# Side-chain changes in a minibinder against ThiamineS

The starting design is a helical minibinder of 70 residues, set against a ThiamineS protein from Desulforamulus.

Target sequence: MQRKVKVELRGPLTRYAPNLQGGPIWVDLSEHATVGSILSSLGIAREYVSMMVVNGKKAEPSTLLGEGDCLIIFPPVAGG

Starting design: SSEAEARFNAEMLISLFVQVKGMSEEEILRRFRSMNRKELYRFIRKNLPFLSDKDVNAYATAVAKFLASQ

All structures and binding effects here come from prediction, so they are plausible estimates rather than measurements.

The binder's first helix lies across target strand residues Arg10, Val53, Ile72 and Phe74 and reaches the tail that runs from Pro75 to Gly80. Binder Phe50, in a loop, rests on target Met51 and Lys58, while the fourth helix meets target Val77. Each candidate is compared with its parent, the best design up to that point.

## 1. E5D/S15K/D55Y

Binder Glu5 touches target Ala78, Ser15 hydrogen-bonds to target Arg10 beside Phe74, and Asp55 contacts target Val77. Against the target, this variant is predicted to perform on par with the parent, which is retained. Asp5 adds target Gly79 and Tyr55 adds target Ser50 and Pro76, but Lys15 forfeits the hydrogen bond. Gains and losses may cancel.

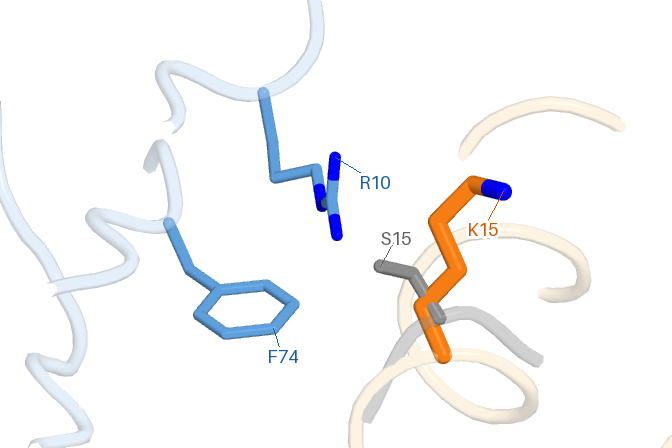
S15K beside target Arg10 and Phe74, with the old side chain gray, the new one orange and target residues blue. Each close-up shows one of several predicted models, with close polar atoms joined by dashes; the description keeps to bonds found in a majority of the models.

## 2. V20M

Binder Val20, in the first helix, touches only target Val53. The binder with V20M is a stronger predicted hit and becomes the parent. Methionine keeps that contact and reaches target Lys57 and Lys58, probably because its long, flexible chain can lie along their aliphatic stems.

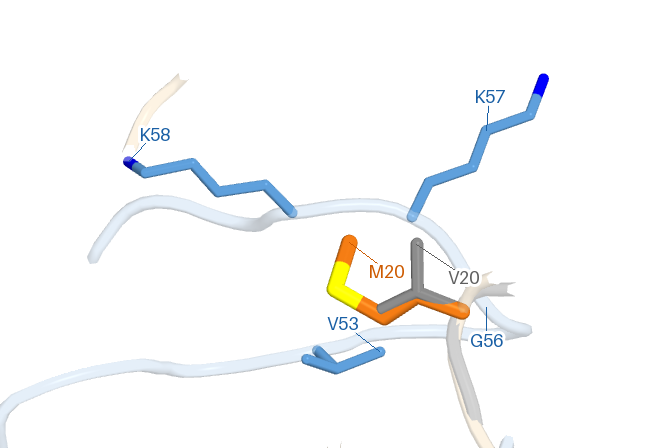
V20M with target Val53, Gly56, Lys57 and Lys58.

## 3. Q19Y

Binder Gln19, also in the first helix, rests against target Ile72. With Q19Y in place, the target is predicted to be engaged less well than by the parent. Tyrosine keeps that contact and even hydrogen-bonds to target Glu8, so the contacts do not explain the decline.

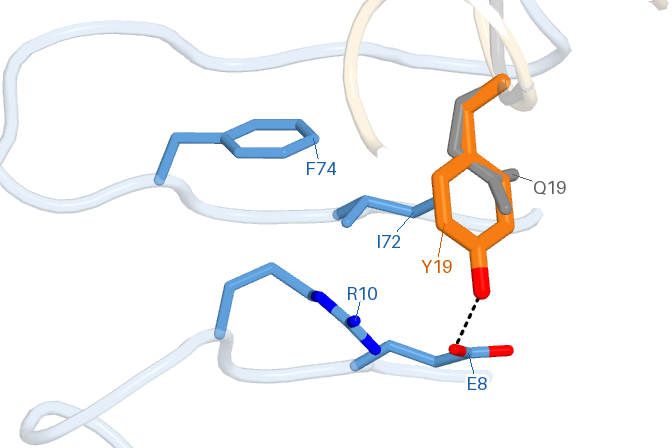
Q19Y with target Glu8, Arg10, Ile72 and Phe74.

## 4. M12Q/Q19W/D55F

Binder Met12 lies against target Arg10 and Pro75, Gln19 against target Ile72, and Asp55 against target Val77. This variant is expected to bind far more weakly than the parent. No reliable arrangement of the complex emerges. A polar amide at 12 or a bulky ring at 19 could be responsible, but the changes cannot be separated.

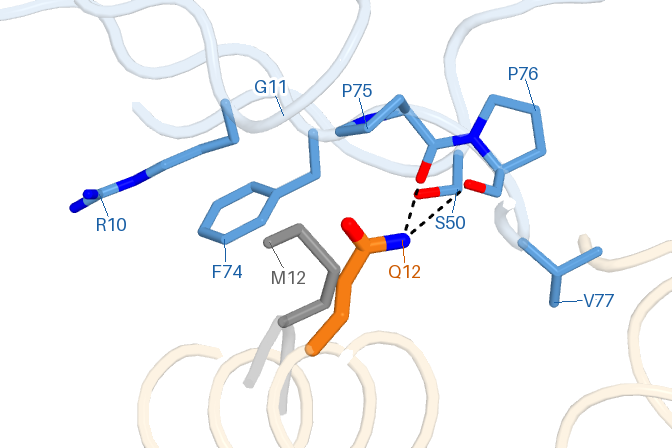
M12Q near target Arg10, Phe74 and Pro75.

## 5. E5K/L13I/S15D

In the first helix, Glu5 touches target Ala78, Leu13 makes no lasting contact, and Ser15 hydrogen-bonds to target Arg10. The variant is predicted to outperform the parent and replaces it. Asp15 forms a salt bridge with target Arg10, Lys5 shifts to target Gly79, and Ile13 stays off the interface. Charge pairing is an attractive explanation, although no candidate isolates it.

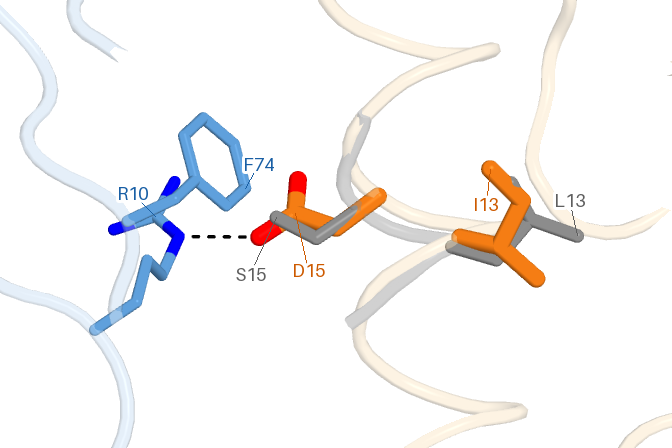
S15D and L13I, with target Arg10 and Phe74.

## 6. D53K/A62G/A64S

Binder Asp53, Ala62 and Ala64 lie in the fourth helix, none in steady contact with the target. This binder is a stronger hit in the model, and all three changes are carried forward. The new residues also stay clear, yet binder Lys5 gains target Ala78 and binder Ala58 gains target Val77. The benefit may be indirect, through a small adjustment in how the helices sit.

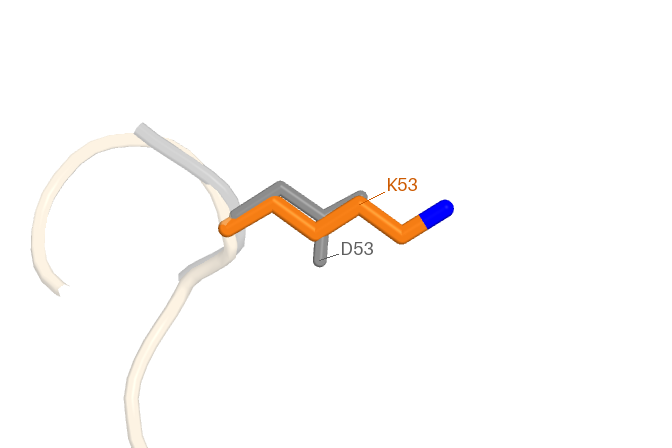
Close-up of D53K, with no target residue near enough to be drawn.

## 7. F8W/Q19N/Y59E

Binder Phe8 fits against target Pro12, Pro75 and Ala78, while Gln19 meets target Ile72 and Tyr59 covers target Val77. With these changes, predicted engagement is far poorer than the parent's. The model cannot place the binder with confidence. Tryptophan may crowd the prolines, or glutamate may be a poor partner for the nonpolar valine.

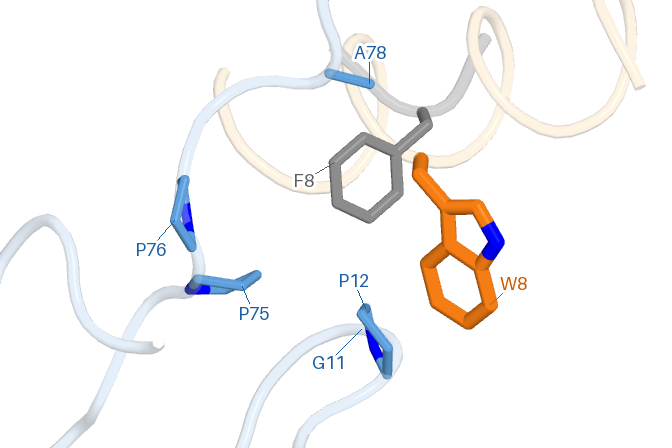
F8W near target Pro12, Pro75 and Ala78.

## 8. D15Q/K54N/Y59W

Binder Asp15 pairs with target Arg10, Lys54 now touches target Gly80, and Tyr59 covers target Val77. The variant is a far weaker predicted binder than the parent. Gln15 retains only target Phe74, Asn54 loses its contact, and Trp59 still meets the valine. Losing both the salt bridge and a hold on the tail plausibly contributes.

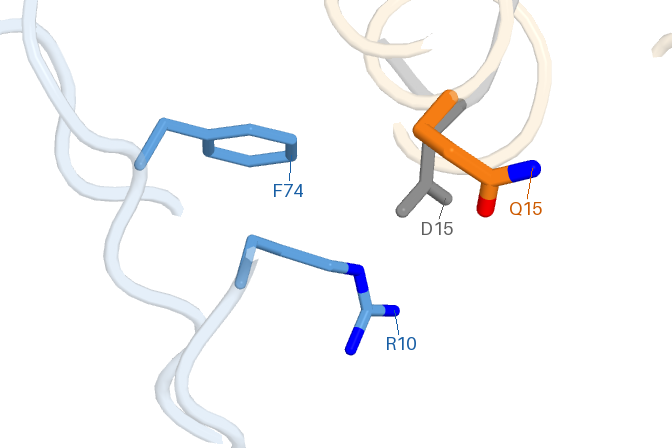
D15Q with target Arg10 and Phe74.

## 9. M12L/F50R/A58G

Binder Met12 spans target Arg10 and Pro75, Phe50 rests on target Met51 and Lys58, and Ala58 touches target Val77. In the model, this variant performs far worse than the parent. Leu12 trades target Arg10 for Phe74, and Gly58 only grazes the valine. Arg50 forms a salt bridge with target Glu60, but leaves target Met51 and brings positive charge close to target Lys58. The new ion pair seems insufficient to offset the losses.

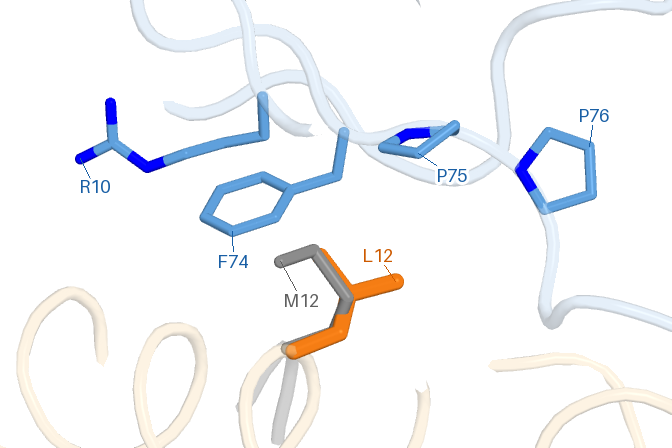
M12L with target Arg10, Phe74, Pro75 and Pro76.

## 10. K5P/F8I/M20I

Binder Lys5 touches target Ala78 and Gly79, Phe8 contacts target Pro12, Pro75 and Ala78, and Met20 reaches target Val53, Lys57 and Lys58. The result is a far weaker predicted hit than the parent. Pro5 adds target Gly80, but Ile8 loses both prolines and Ile20 both lysines. The branched side chains probably lack the breadth and reach of those they replace.

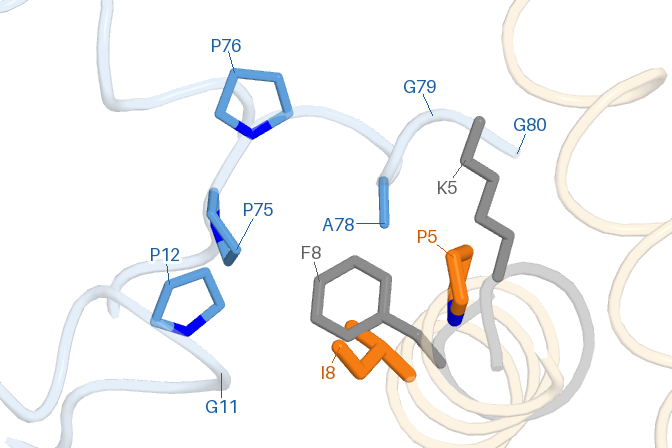
F8I and K5P with target Pro12, Pro75 and Ala78 to Gly80.

## 11. N9V/D15N/D55W

Binder Asn9 hydrogen-bonds to the backbone of target Ala78, Asp15 pairs with target Arg10, and Asp55 touches target Val77. With these changes, the target is expected to be engaged far less well. Asn15 keeps a hydrogen bond without the charge, and Trp55 adds target Ser50 and Pro76. Val9 meets target Val77 but has no polar side chain, and binder Lys5 and Phe8 also lose target Ala78, suggesting that the tail has slipped.

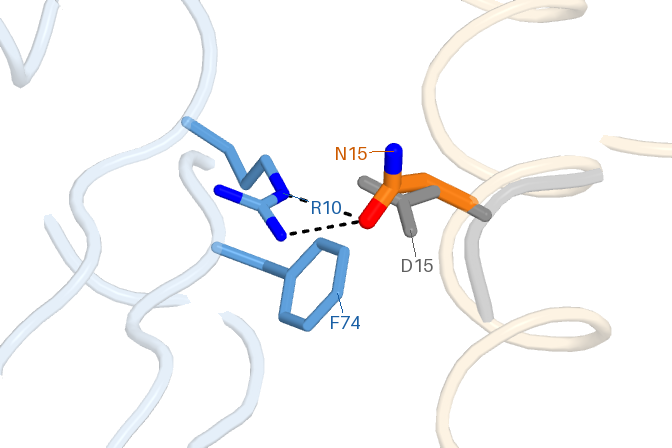
D15N with target Arg10 and Phe74.

## 12. K5E/M12F/M20V

Binder Lys5 touches the target's tail, Met12 spans target Arg10 and Pro75, and Met20 extends from target Val53 to Lys57 and Lys58. This variant is predicted to bind far more weakly than the parent. Glu5 preserves the tail contacts, but Phe12 loses the arginine and Val20 the lysines. Reversing V20M likely accounts for some of the drop.

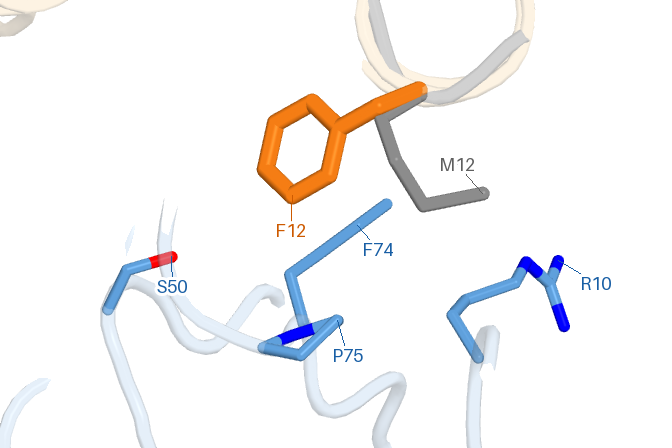
M12F with target Arg10, Ser50, Phe74 and Pro75.

## 13. D55Y

Binder Asp55, in the fourth helix, touches target Val77. The D55Y variant is predicted to perform about as well as the parent, which stays. Tyrosine again adds target Ser50 and Pro76, so covering more surface here appears to bring little benefit.

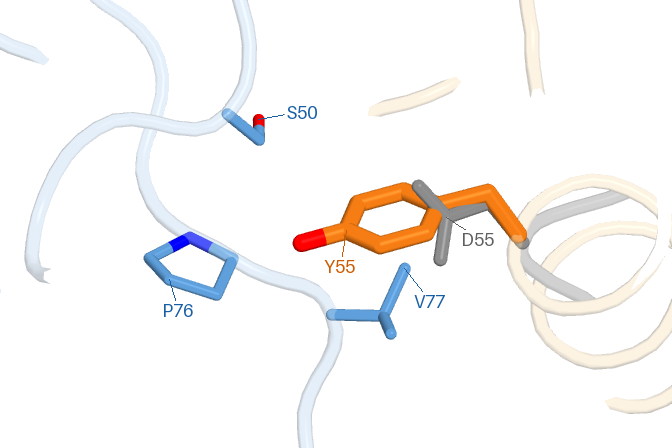
D55Y with target Ser50, Pro76 and Val77.

## 14. N9S/F50L/L51F

Binder Asn9 bonds to the backbone of target Ala78. In the binder's loop, Phe50 rests on target Met51 and Lys58, and Leu51 brushes that methionine. This binder is a far weaker hit in the model. Its placement is too uncertain to assign contacts, though serine may be too short to replace the asparagine.

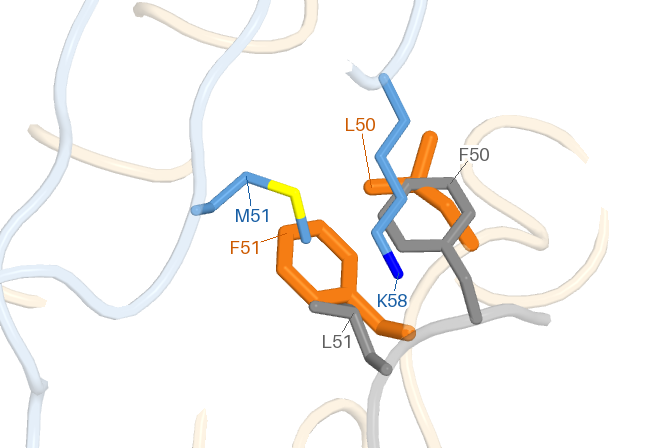
F50L and L51F near target Met51 and Lys58.

## 15. N9A/L51W/D55F

Binder Asn9 holds target Ala78, Leu51 lightly meets target Met51, and Asp55 touches target Val77. With these changes, computed engagement falls far below the parent's. Trp51 settles against the methionine, but Phe55 makes no steady contact and Ala9 touches only target Val77. As in candidate 11, binder Lys5 and Phe8 lose target Ala78, suggesting that Asn9 positions the tail for its neighbors.

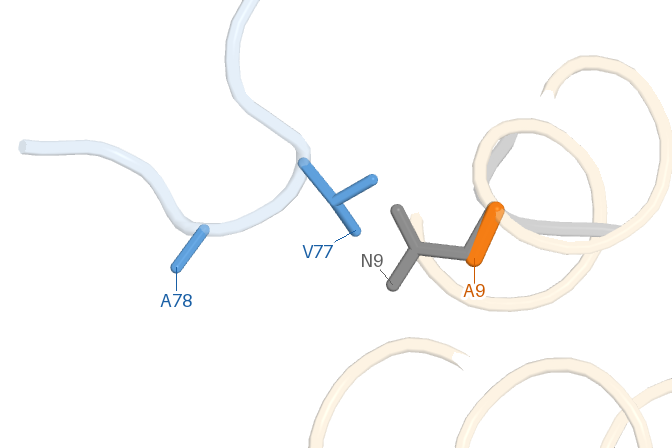
N9A with target Val77 and Ala78.

## 16. D15N/L16I/F50M

Binder Asp15 pairs with target Arg10, Leu16 lies on target Phe74, and Phe50 rests on target Met51 and Lys58. The variant is a weaker predicted binder than the parent. Ile16 and Met50 keep the same partners, while Asn15 reduces the salt bridge to a hydrogen bond. The missing charge is a likely cause, though altered packing could also matter.

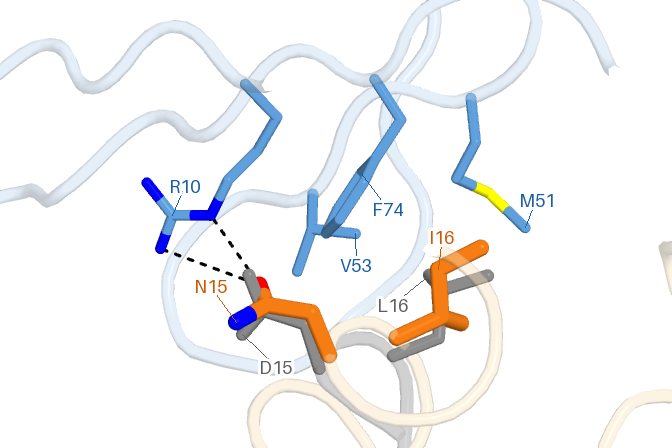
D15N and L16I with target Arg10, Met51, Val53 and Phe74.

## 17. M20Y/A58V/Y59Q

Binder Met20 lies along target Val53, Lys57 and Lys58, while Ala58 and Tyr59 flank target Val77. This variant is predicted to perform far worse than the parent. No dependable binding geometry is found. A rigid ring at 20, extra bulk at 58 or loss of the ring at 59 could each contribute.

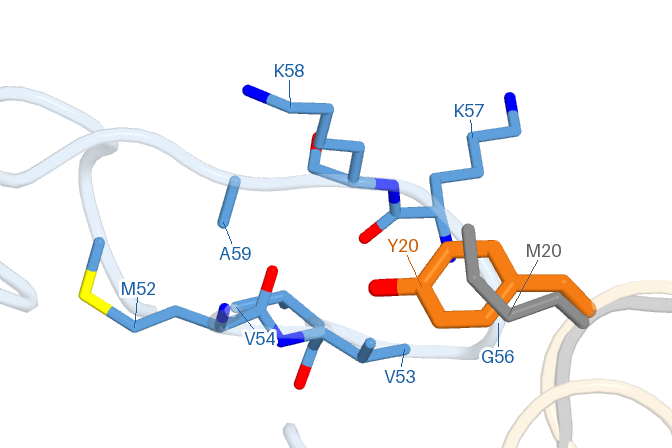
M20Y laid onto the parent's pose, near target Val53, Lys57 and Lys58.

## What the target asks of a binder

The best design is candidate 6, which carries E5K/L13I/S15D/V20M/D53K/A62G/A64S. It is predicted to bind far better than the starting design, with a confidently modelled interface.

Final design: SSEAKARFNAEMIIDLFVQMKGMSEEEILRRFRSMNRKELYRFIRKNLPFLSKKDVNAYATGVSKFLASQ

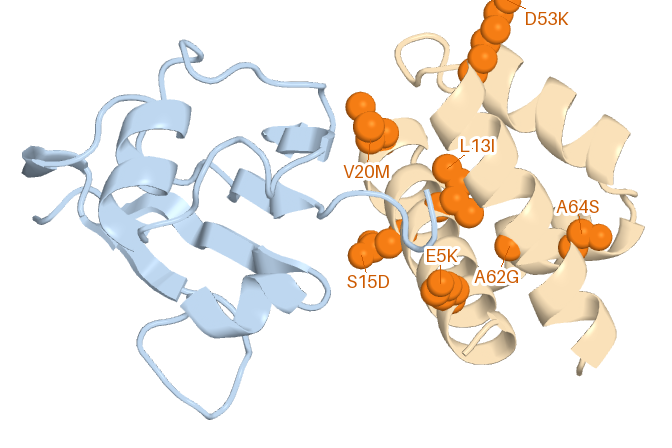
The final complex, with the target pale blue, the binder pale orange and the side chains that differ from the start as orange spheres.

The predictions favor an interface carried by the binder's first helix. Its clearest preferences, each tested alone, are a long, flexible methionine over valine at 20, against target Val53, Lys57 and Lys58, and glutamine over tyrosine at 19, beside target Ile72.

Evidence from combined changes is less certain. It favors Phe8 against target Pro12 and Pro75, Asn9 bonding to the backbone of target Ala78, Met12 spanning target Arg10 and Pro75, and an acidic Asp15 paired with that arginine. Elsewhere, it supports keeping nonpolar surface on target Phe74 (binder Leu16), Met51 (binder Phe50) and Val77 (binder Ala58 and Tyr59).

The predictions discourage branched side chains at 8 and 20, removal of the amide at 9, neutral amides at 15 and positive charge at 50. Added contact alone is a poor guide, since tyrosine touches more of the target at both 19 and 55 without improving predicted binding.